Engineer: The target is a peptidase inhibitor I78 family protein from Pseudomonas: MNNEEAKAALAKLIGCEYTEATKAEITKLTGRARVVGPTDASTMEIDESRIHVLAGGNGVITGFRFG

The starting antibody Fv, with each chain numbered sequentially, is: VH: QVQLVQSGAEVKKPGSSVKVSCKASGGSISKSAIGWVRQAPGQGLEWVGSVVPRLGVINYARKFQGRVTITADKSSNIAYMELTSLRFEDTAVYYCARGMEETVGGVVFYDVFDFEVWGQGTTVTVSS VL: QSALTQPPSASGSPGQSVTISCTGTYNDIGGDNDVSWYQQHAGKVPKLMIFEFSKRPSGVPDRFSGSKSGNTASLTVSGLQAEDEADYYCSSLLDNLGRLVFGGGTKLTVL

Computed backbone of the complex, before any changes:
């Protein structure tokens, strides 16, 4: 699945709380192994298949980015 | 076409508070983030904070944490920014701005912080 | 101090190309942070010119282009015109918590 399809597959997570289980759920929905949580450090590598979770300070997921 | 109209200029004393309003027309504030950006005289743009009204998500720049409150009233289509304990350094034009709307598969994504629509600005002057 | 560094000024003659840099003082720009560019004429509100490093909103001329290399994003203005004289700001997310930062701005002068 391409990044547009992956973003659409993740749409149901928007508005949900980010938890420790969220990475595994994203991997299950998209087949993508590399997931960066809202407070995680990420590598300087450029990897367009890597999924970044955006969230507010309250832990509510607002969206996703790839790279 | 979305437009943002802000409340009028304010002159305030140090230690007081100001609340700036930002009314949207031609579109709902619920479809994107509303950001607050200030610009002191002769200075650059400085992000103050943002709200995602539909999700109730609010973020503040670390510098303003504890002094700023950003809210949105979806029913009136108005966002607000209140800054307390005002200092001379808070003298600036305060802008509200609306992020680009992105919809994928019928779902609105709120991860876009690219401000495409700007209010006219509200001048806040802190003077004794 | 801003996490994004821009030169304070740039200049060019009509018809030339000018490139304005935006360098992260934190090493995130070259990774996963998108960069946007804003134009601001004196006394006017900012206008979004570039988003996601290189995309142009509708109505922005194609002589404005954006790119990135490592921790540096660049705005290039080709075919420079007098109306391009303005301040230019980059912006980026600091993190995935939706916190934003602007560069210090670059005053572009058309000679």
């Amino acid at each position: 699945m391409n990044n547009e399809e992956a973003k659409a597959a993740l749409a149901k997570l928007i508005g949900c709380e980010y938890t420790e289980a969220t990475k595994a759920e994203i991997t299950k929905l998209t087949g993508r192994a590399r997931v960066v949580g809202p407070t995680d450090a990420s590598t300087m590598e450029i990897d367009e298949s890597r999924i970044h979770v955006l969230a507010g300070g309250n832990g509510v997921i607002t969206g996703f980015r790839f790279g | 076409q979305v437009q943002l109209v802000q409340s009028g200029a304010e002159v305030k004393k140090p230690g007081s508070s100001v609340k700036v309003s930002c009314k949207a027309s031609g579109g709902s504030i619920s479809k994107s983030a509303i950001g607050w950006v200030r610009q002191a005289p002769g200075q650059g743009l400085e992000w103050v904070g943002s709200v995602v009204p539909r999700l109730g998500v609010i973020n503040y720049a670390r510098k303003f944490q504890g002094r700023v409150t950003i809210t949105a009233d979806k029913s009136s289509n108005i966002a607000y920014m209140e800054l307390t304990s005002l200092r001379f350094e808070d003298t600036a034009v305060y802008y509200c701005a609306r992020g680009m709307e992105e919809t994928v598969g019928g779902v609105v994504f709120y991860d876009v912080f690219d401000f495409e629509v700007w209010g006219q600005g509200t001048t806040v002057t802190v003077s004794s | 101090q801003s996490a994004l560094t821009q030169p304070p000024s740039a200049s060019g003659s009509p018809g030339q190309s000018v490139t304005i840099s935006c360098t992260g003082t934190y090493n995130d720009i070259g990774g996963d942070n998108d960069v946007s560019w804003y134009q601001q004429h004196a006394g006017k509100v900012p206008k979004l010119m570039i988003f996601e490093f290189s995309k142009r909103p509708s109505g922005v001329p194609d002589r404005f282009s954006g790119s990135k290399s490592g921790n540096t994003a660049s705005l290039t203005v080709s075919g420079l015109q007098a109306e391009d004289e303005a301040d230019y700001y980059c912006s980026s997310l600091l993190d995935n918590l939706g916190r934003l930062v602007f560069g210090g701005g670059t005053k572009l002068t058309v000679l």

Analyst: All structures and binding changes here are computed predictions, not measurements.

Engineer: What happens with heavy-chain T103V+F109D and light-chain D34Y?

Analyst: F109 rests on target K7, A11 and I14, D34 grazes target R65, and T103 has no steady contact. The variant comes out behind in the prediction. D109 forms a salt bridge with target K7, and Y34 engages target R65 and F66, but the lost nonpolar packing may outweigh these gains.

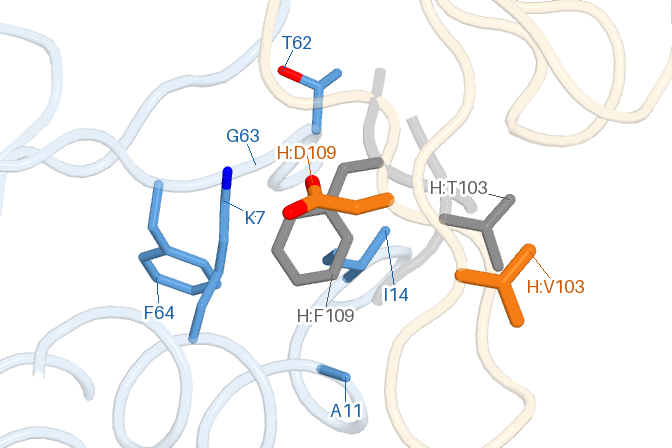
Heavy-chain T103V+F109D near target K7, A11 and I14, with old side chains gray, new ones orange and target residues blue. In every panel, a dashed line is a polar contact in that particular model; some don't hold up in repeat predictions, and the text doesn't count them.

Engineer: And heavy-chain V57L+V104D+F109L?

Analyst: V57 covers target G56, V60 and T62, while V104 and F109 meet the target helix. This comes out far behind, with no reliable pose to explain why.

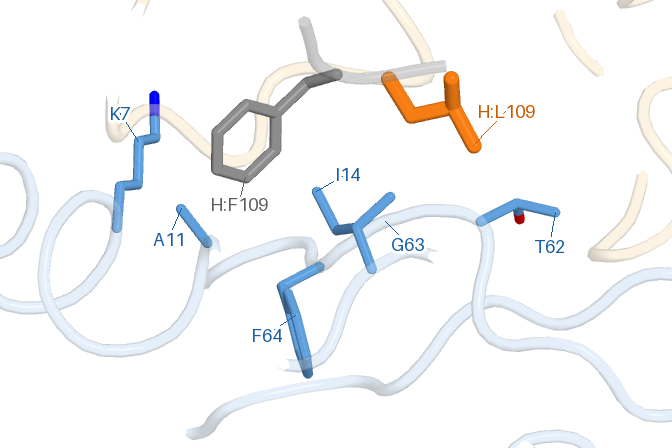
Heavy-chain F109L near target K7, A11 and I14.

Engineer: What about heavy-chain V57L with light-chain L93W+N96S?

Analyst: V57 touches target V60, L93 leans on target R65, and N96 hydrogen-bonds to target A55 and R65. The prediction puts this far behind and cannot confidently place the antibody.

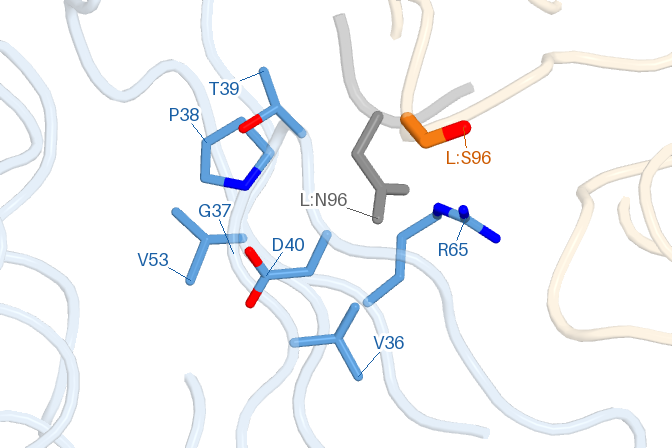
Light-chain N96S, overlaid on the earlier pose, near target P38 and R65.

Engineer: Heavy-chain G105N with light-chain Y26F?

Analyst: Neither original residue steadily touches the target. The pair comes out ahead and becomes the running best. N105 only brushes target A8 and F26 has no steady partner, so contacts don't explain the gain.

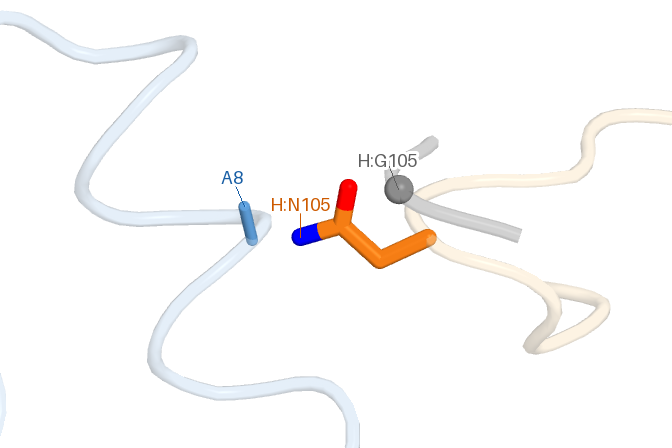
Heavy-chain G105N beside target A8.

Engineer: How about heavy-chain D111Y with light-chain L93Y+L97V?

Analyst: D111 pairs with target K7 and bonds to the target F64 backbone. L93 grazes target L54, and L97 covers target P38 and T39. The variant falls far behind, without a dependable pose. Losing the aspartate's charge may contribute.

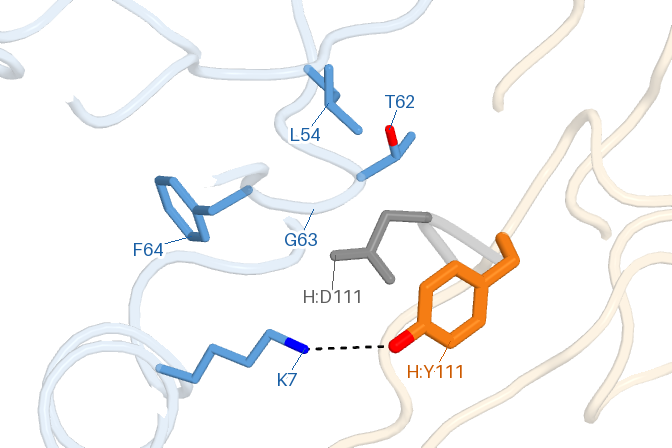
Heavy-chain D111Y near target K7 and F64.

Engineer: Heavy-chain L55S with light-chain L93G+L97Q?

Analyst: L55 sits against target G15, V60 and T62, L93 near target L54, and L97 on target P38 and T39. This lands far behind in the prediction. Its placement is uncertain, but removing these leucines plausibly costs hydrophobic contact.

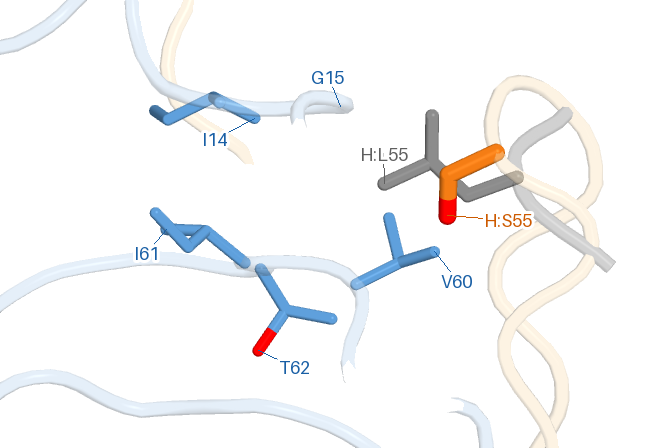
Heavy-chain L55S near target G15, V60 and T62.

Engineer: What does heavy-chain V57Q+N105Y do?

Analyst: V57 lies on target G56, V60 and T62, and N105 skims target A8. The pair comes out far behind. Q57 adds a hydrogen bond to target N58, and Y105 meets target E5 and A8. However, heavy-chain L55 leaves target G15 and V60, so the additions may disturb neighbouring packing.

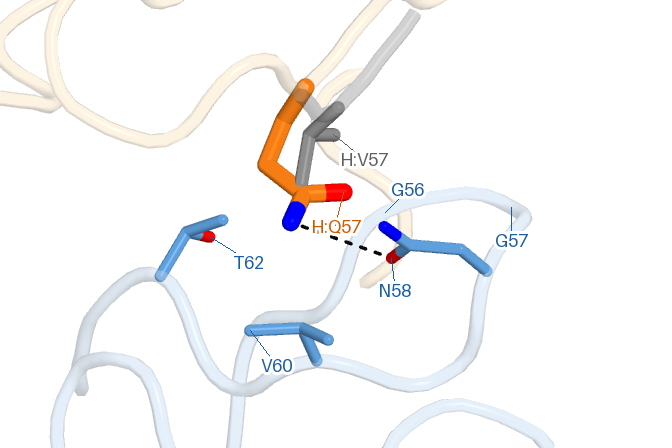
Heavy-chain V57Q near target N58, V60 and T62.

Engineer: Heavy-chain F109I with light-chain P57A+R99T?

Analyst: Only F109 has steady contacts, with target K7, A11, I14 and F64. The prediction leaves this far behind. I109 keeps just target K7 and I14, and heavy-chain Y110 loses its backbone bond to target T62. Isoleucine probably cannot fill the ring's space.

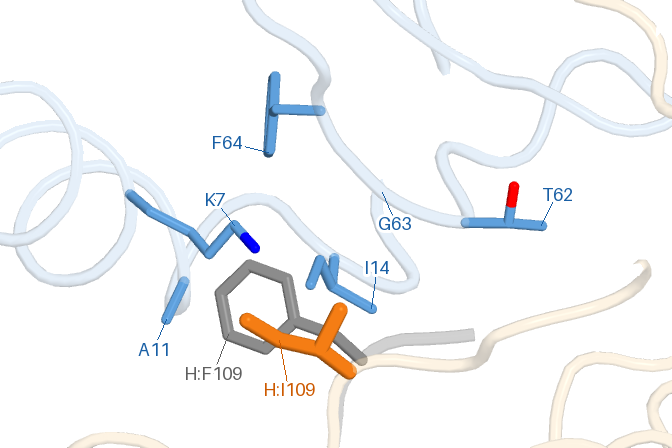
Heavy-chain F109I near target K7, A11, I14 and F64.

Engineer: And heavy-chain V108L with light-chain L93T?

Analyst: V108 lightly touches target I14, as L93 does target L54. This comes out behind. L108 has no steady contact, T93 grazes target R65, and heavy-chain D111 loses its salt bridge to target K7, suggesting an indirect disturbance of the loop.

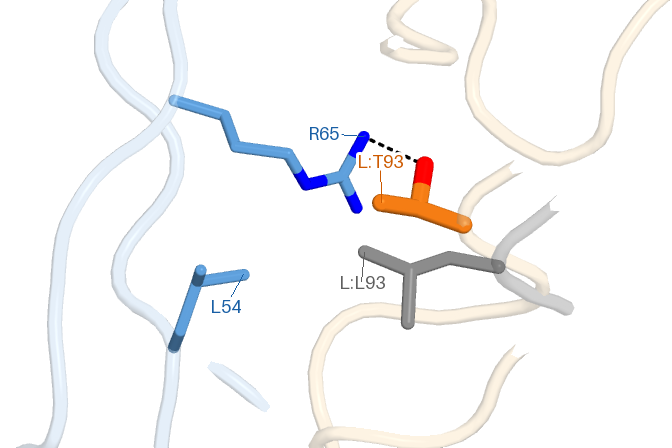
Light-chain L93T near target L54 and R65.

Engineer: What about heavy-chain Y110F+D111E?

Analyst: Y110 contacts target I14 and T62, and D111 holds target K7, G63 and F64. The variant ends up behind. F110 merely brushes target T62, and E111 has no steady partner. Matching charge seems insufficient, though neither swap is isolated.

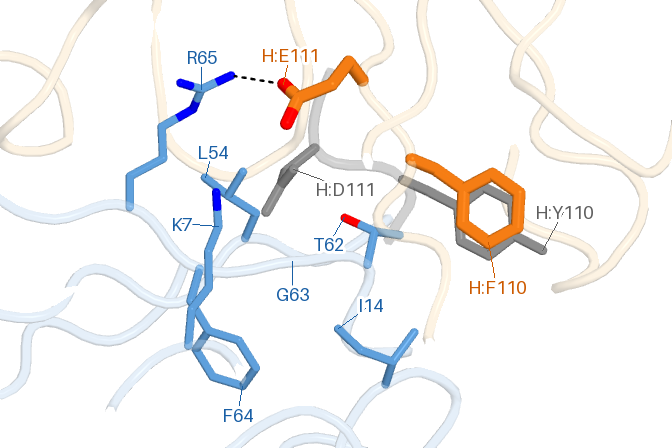
Heavy-chain Y110F+D111E near target K7, T62 and F64.

Engineer: Heavy-chain V52I+V104I with light-chain G31F?

Analyst: V104 touches target A8, while the others lack steady contacts. This comes out ahead in the prediction, and all three swaps carry forward. I52 reaches target T62, I104 meets target E4 and K7, and F31 lies against target H52 and R65. The larger side chains probably cover unused surface, and aromatic rings pair well with histidine and arginine.

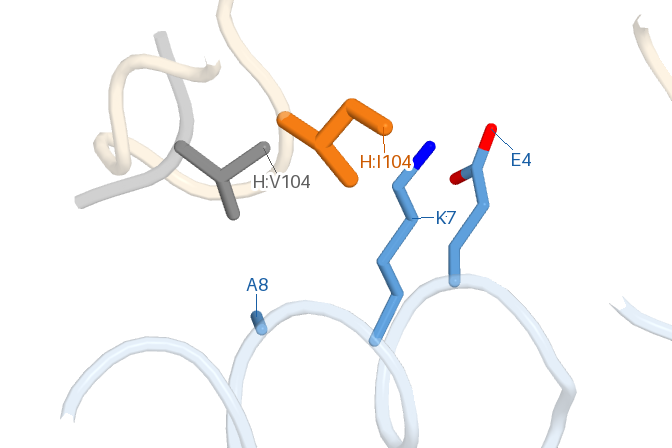
Heavy-chain V104I near target E4, K7 and A8.

Engineer: How does heavy-chain I104Y+F109I with light-chain D32S fare?

Analyst: I104 touches target E4 and K7, F109 touches target K7 and I14, and D32 bonds to the target F66 backbone near like-charged target E48. The variant comes out behind, in a shifted pose. Y104 meets target E4, E5 and A8, but I109 loses target I14 and S32 loses the backbone bond, which may cost more.

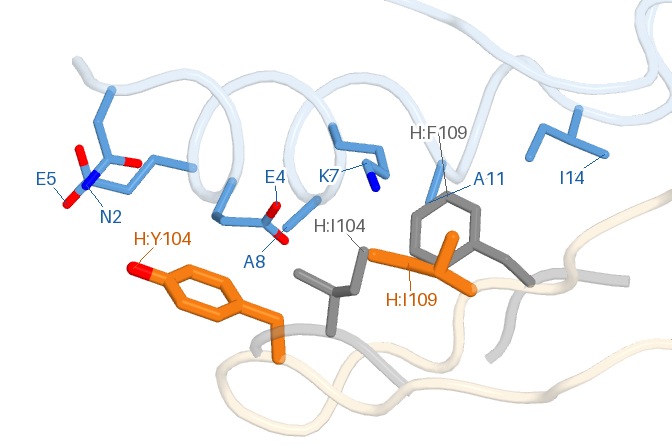
Heavy-chain I104Y+F109I near target E4, K7 and I14.

Engineer: Light-chain G30A+N33D+G98D?

Analyst: The originals make only glancing contacts: G30 with target F66 and G67, N33 with target K7, and G98 with target A55. The prediction places this behind. A30 and D98 gain hydrogen bonds to target R65 and T62 respectively, so the contacts leave the loss unexplained.

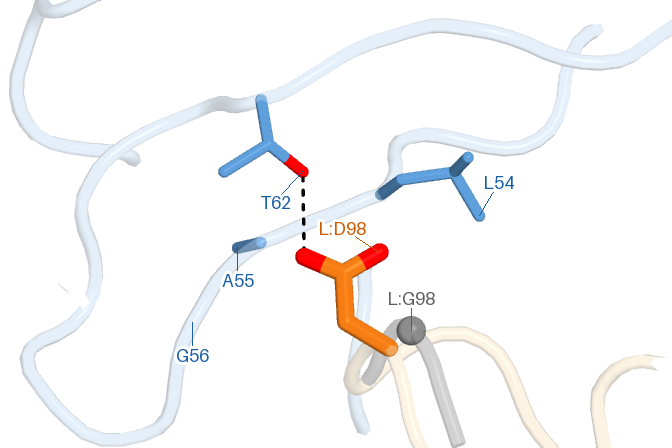
Light-chain G98D near target A55 and T62.

Engineer: Heavy-chain I104P+D111W with light-chain N96S?

Analyst: I104 rests on the target helix, D111 now pairs with target R65, and N96 bonds to target H52 and A55. This comes out far behind, with no trustworthy pose. Proline may constrain the loop, and tryptophan cannot form the salt bridge.

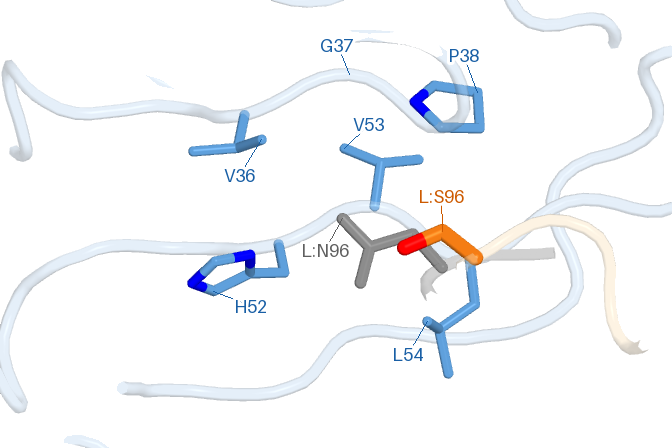
Light-chain N96S near target P38 and H52.

Engineer: And heavy-chain I104N+F109I with light-chain N96G?

Analyst: I104 and F109 both touch target K7, and N96 fits against target P38 and H52. The variant falls far behind and the pose moves. N104 and G96 bond to the target backbone, but G96 loses target H52 and I109 hardly reaches target K7. Reduced side-chain packing is a likely cause.

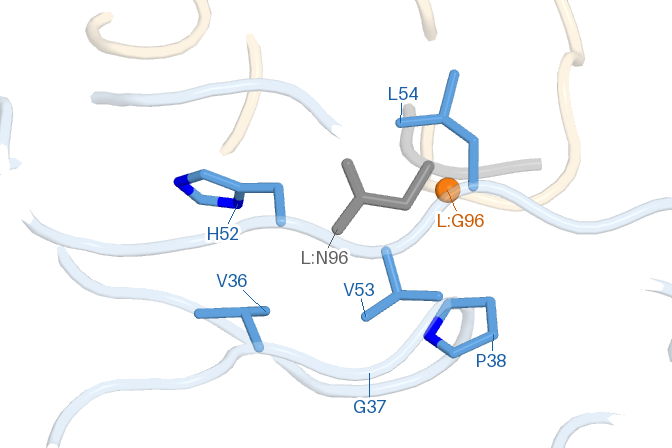
Light-chain N96G near target P38, H52 and L54.

Engineer: Heavy-chain G99T with light-chain D34G?

Analyst: Neither residue has a steady target contact. The pair comes out ahead, giving a new running best. The replacements have none either, but heavy-chain L55 regains target G15 and V60, and heavy-chain D111 bonds to target F64 again. The loops may settle differently.

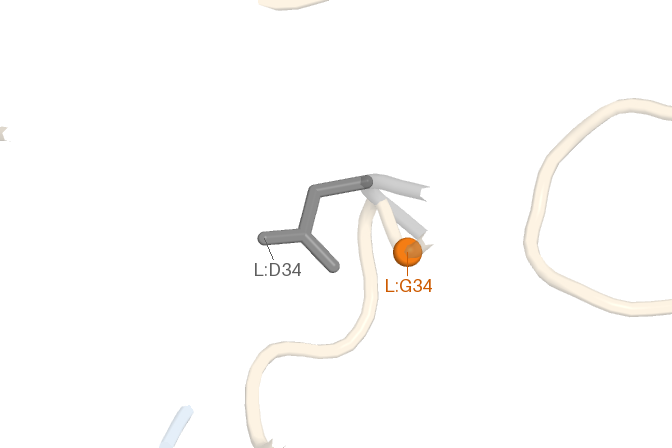
Light-chain D34G, with no target residue close enough to draw.

Engineer: What about heavy-chain D111Q with light-chain D32W?

Analyst: D111 pairs with target K7 and bonds to target F64, while D32 bonds to the target F66 backbone. In the prediction, this comes out far behind. Q111 only skims target R65, and W32 lies on target M44 and I46 instead. That packing apparently cannot replace the polar anchors.

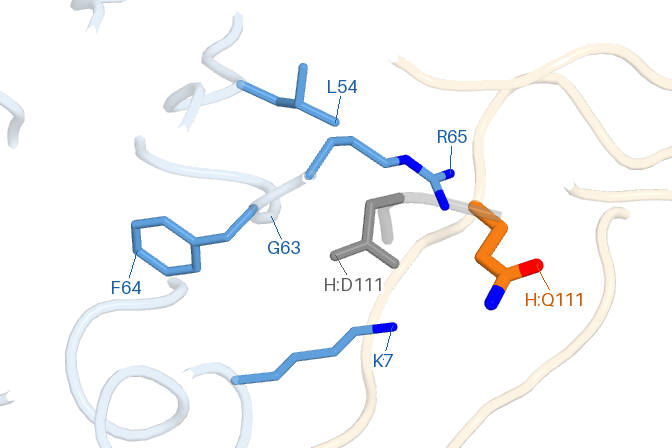
Heavy-chain D111Q near target K7, F64 and R65.

Engineer: Heavy-chain T103V+V108F with light-chain L93M?

Analyst: T103 lacks steady contact, V108 grazes target I14, and L93 rests on target R65. This comes out ahead and is kept. Flexible M93 spans target L54 and R65, while V103 and F108 add no contacts. Elsewhere, heavy-chain N105 bonds to the target A8 backbone and light-chain F26 reaches target G67. The fit may be closer, but no single swap can take credit.

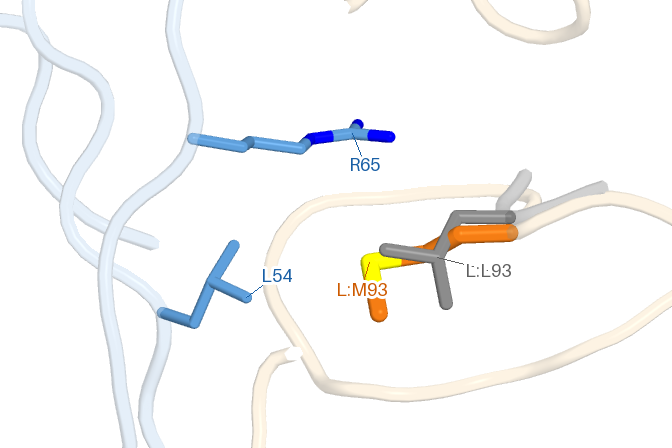
Light-chain L93M near target L54 and R65.

Engineer: Which design is best overall?

Analyst: That last variant, which comes out far ahead of the start in the prediction. It carries heavy-chain V52I+G99T+T103V+V104I+G105N+V108F and light-chain Y26F+G31F+D34G+L93M: VH: QVQLVQSGAEVKKPGSSVKVSCKASGGSISKSAIGWVRQAPGQGLEWVGSVIPRLGVINYARKFQGRVTITADKSSNIAYMELTSLRFEDTAVYYCARTMEEVINGVFFYDVFDFEVWGQGTTVTVSS VL: QSALTQPPSASGSPGQSVTISCTGTFNDIGFDNGVSWYQQHAGKVPKLMIFEFSKRPSGVPDRFSGSKSGNTASLTVSGLQAEDEADYYCSSMLDNLGRLVFGGGTKLTVL

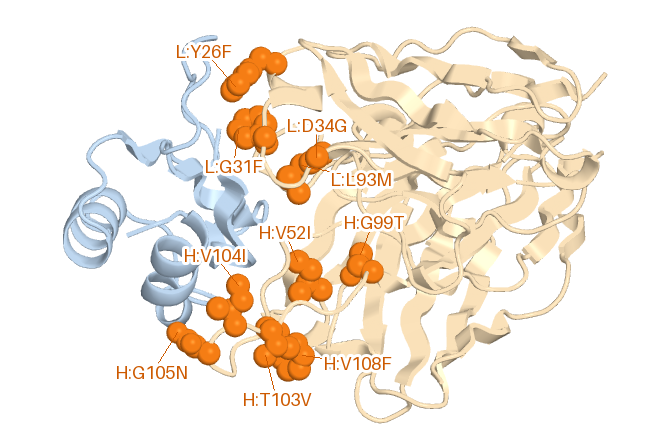
The final complex, with target pale blue, binder pale orange and changed side chains as orange spheres.

Engineer: What does this target want from a binder?

Analyst: On the heavy chain, the predictions favor aromatic F109 against target K7, A11, I14 and F64, and short, acidic D111 linking target K7 to the target F64 backbone. Heavy-chain E102 also pairs with that lysine, heavy-chain Y110 makes a backbone bond to target T62, and nonpolar heavy-chain I52, L55 and V57 cover the patch around target V60 and T62.

On the light chain, they favor aromatic F31 on target H52 and R65, D32 bonding to target F66, flexible M93 across target L54 and R65, the N96 amide bonding to target H52 and R65, and nonpolar L97 on target P38 and T39.

Avoid replacing heavy-chain V57, F109 or D111, or light-chain D32, N96 or L97. Every variant doing so comes out behind, though always alongside other swaps. The predictions favor adding nonpolar contact around these anchors, and a new hydrogen bond or salt bridge does not guarantee a gain.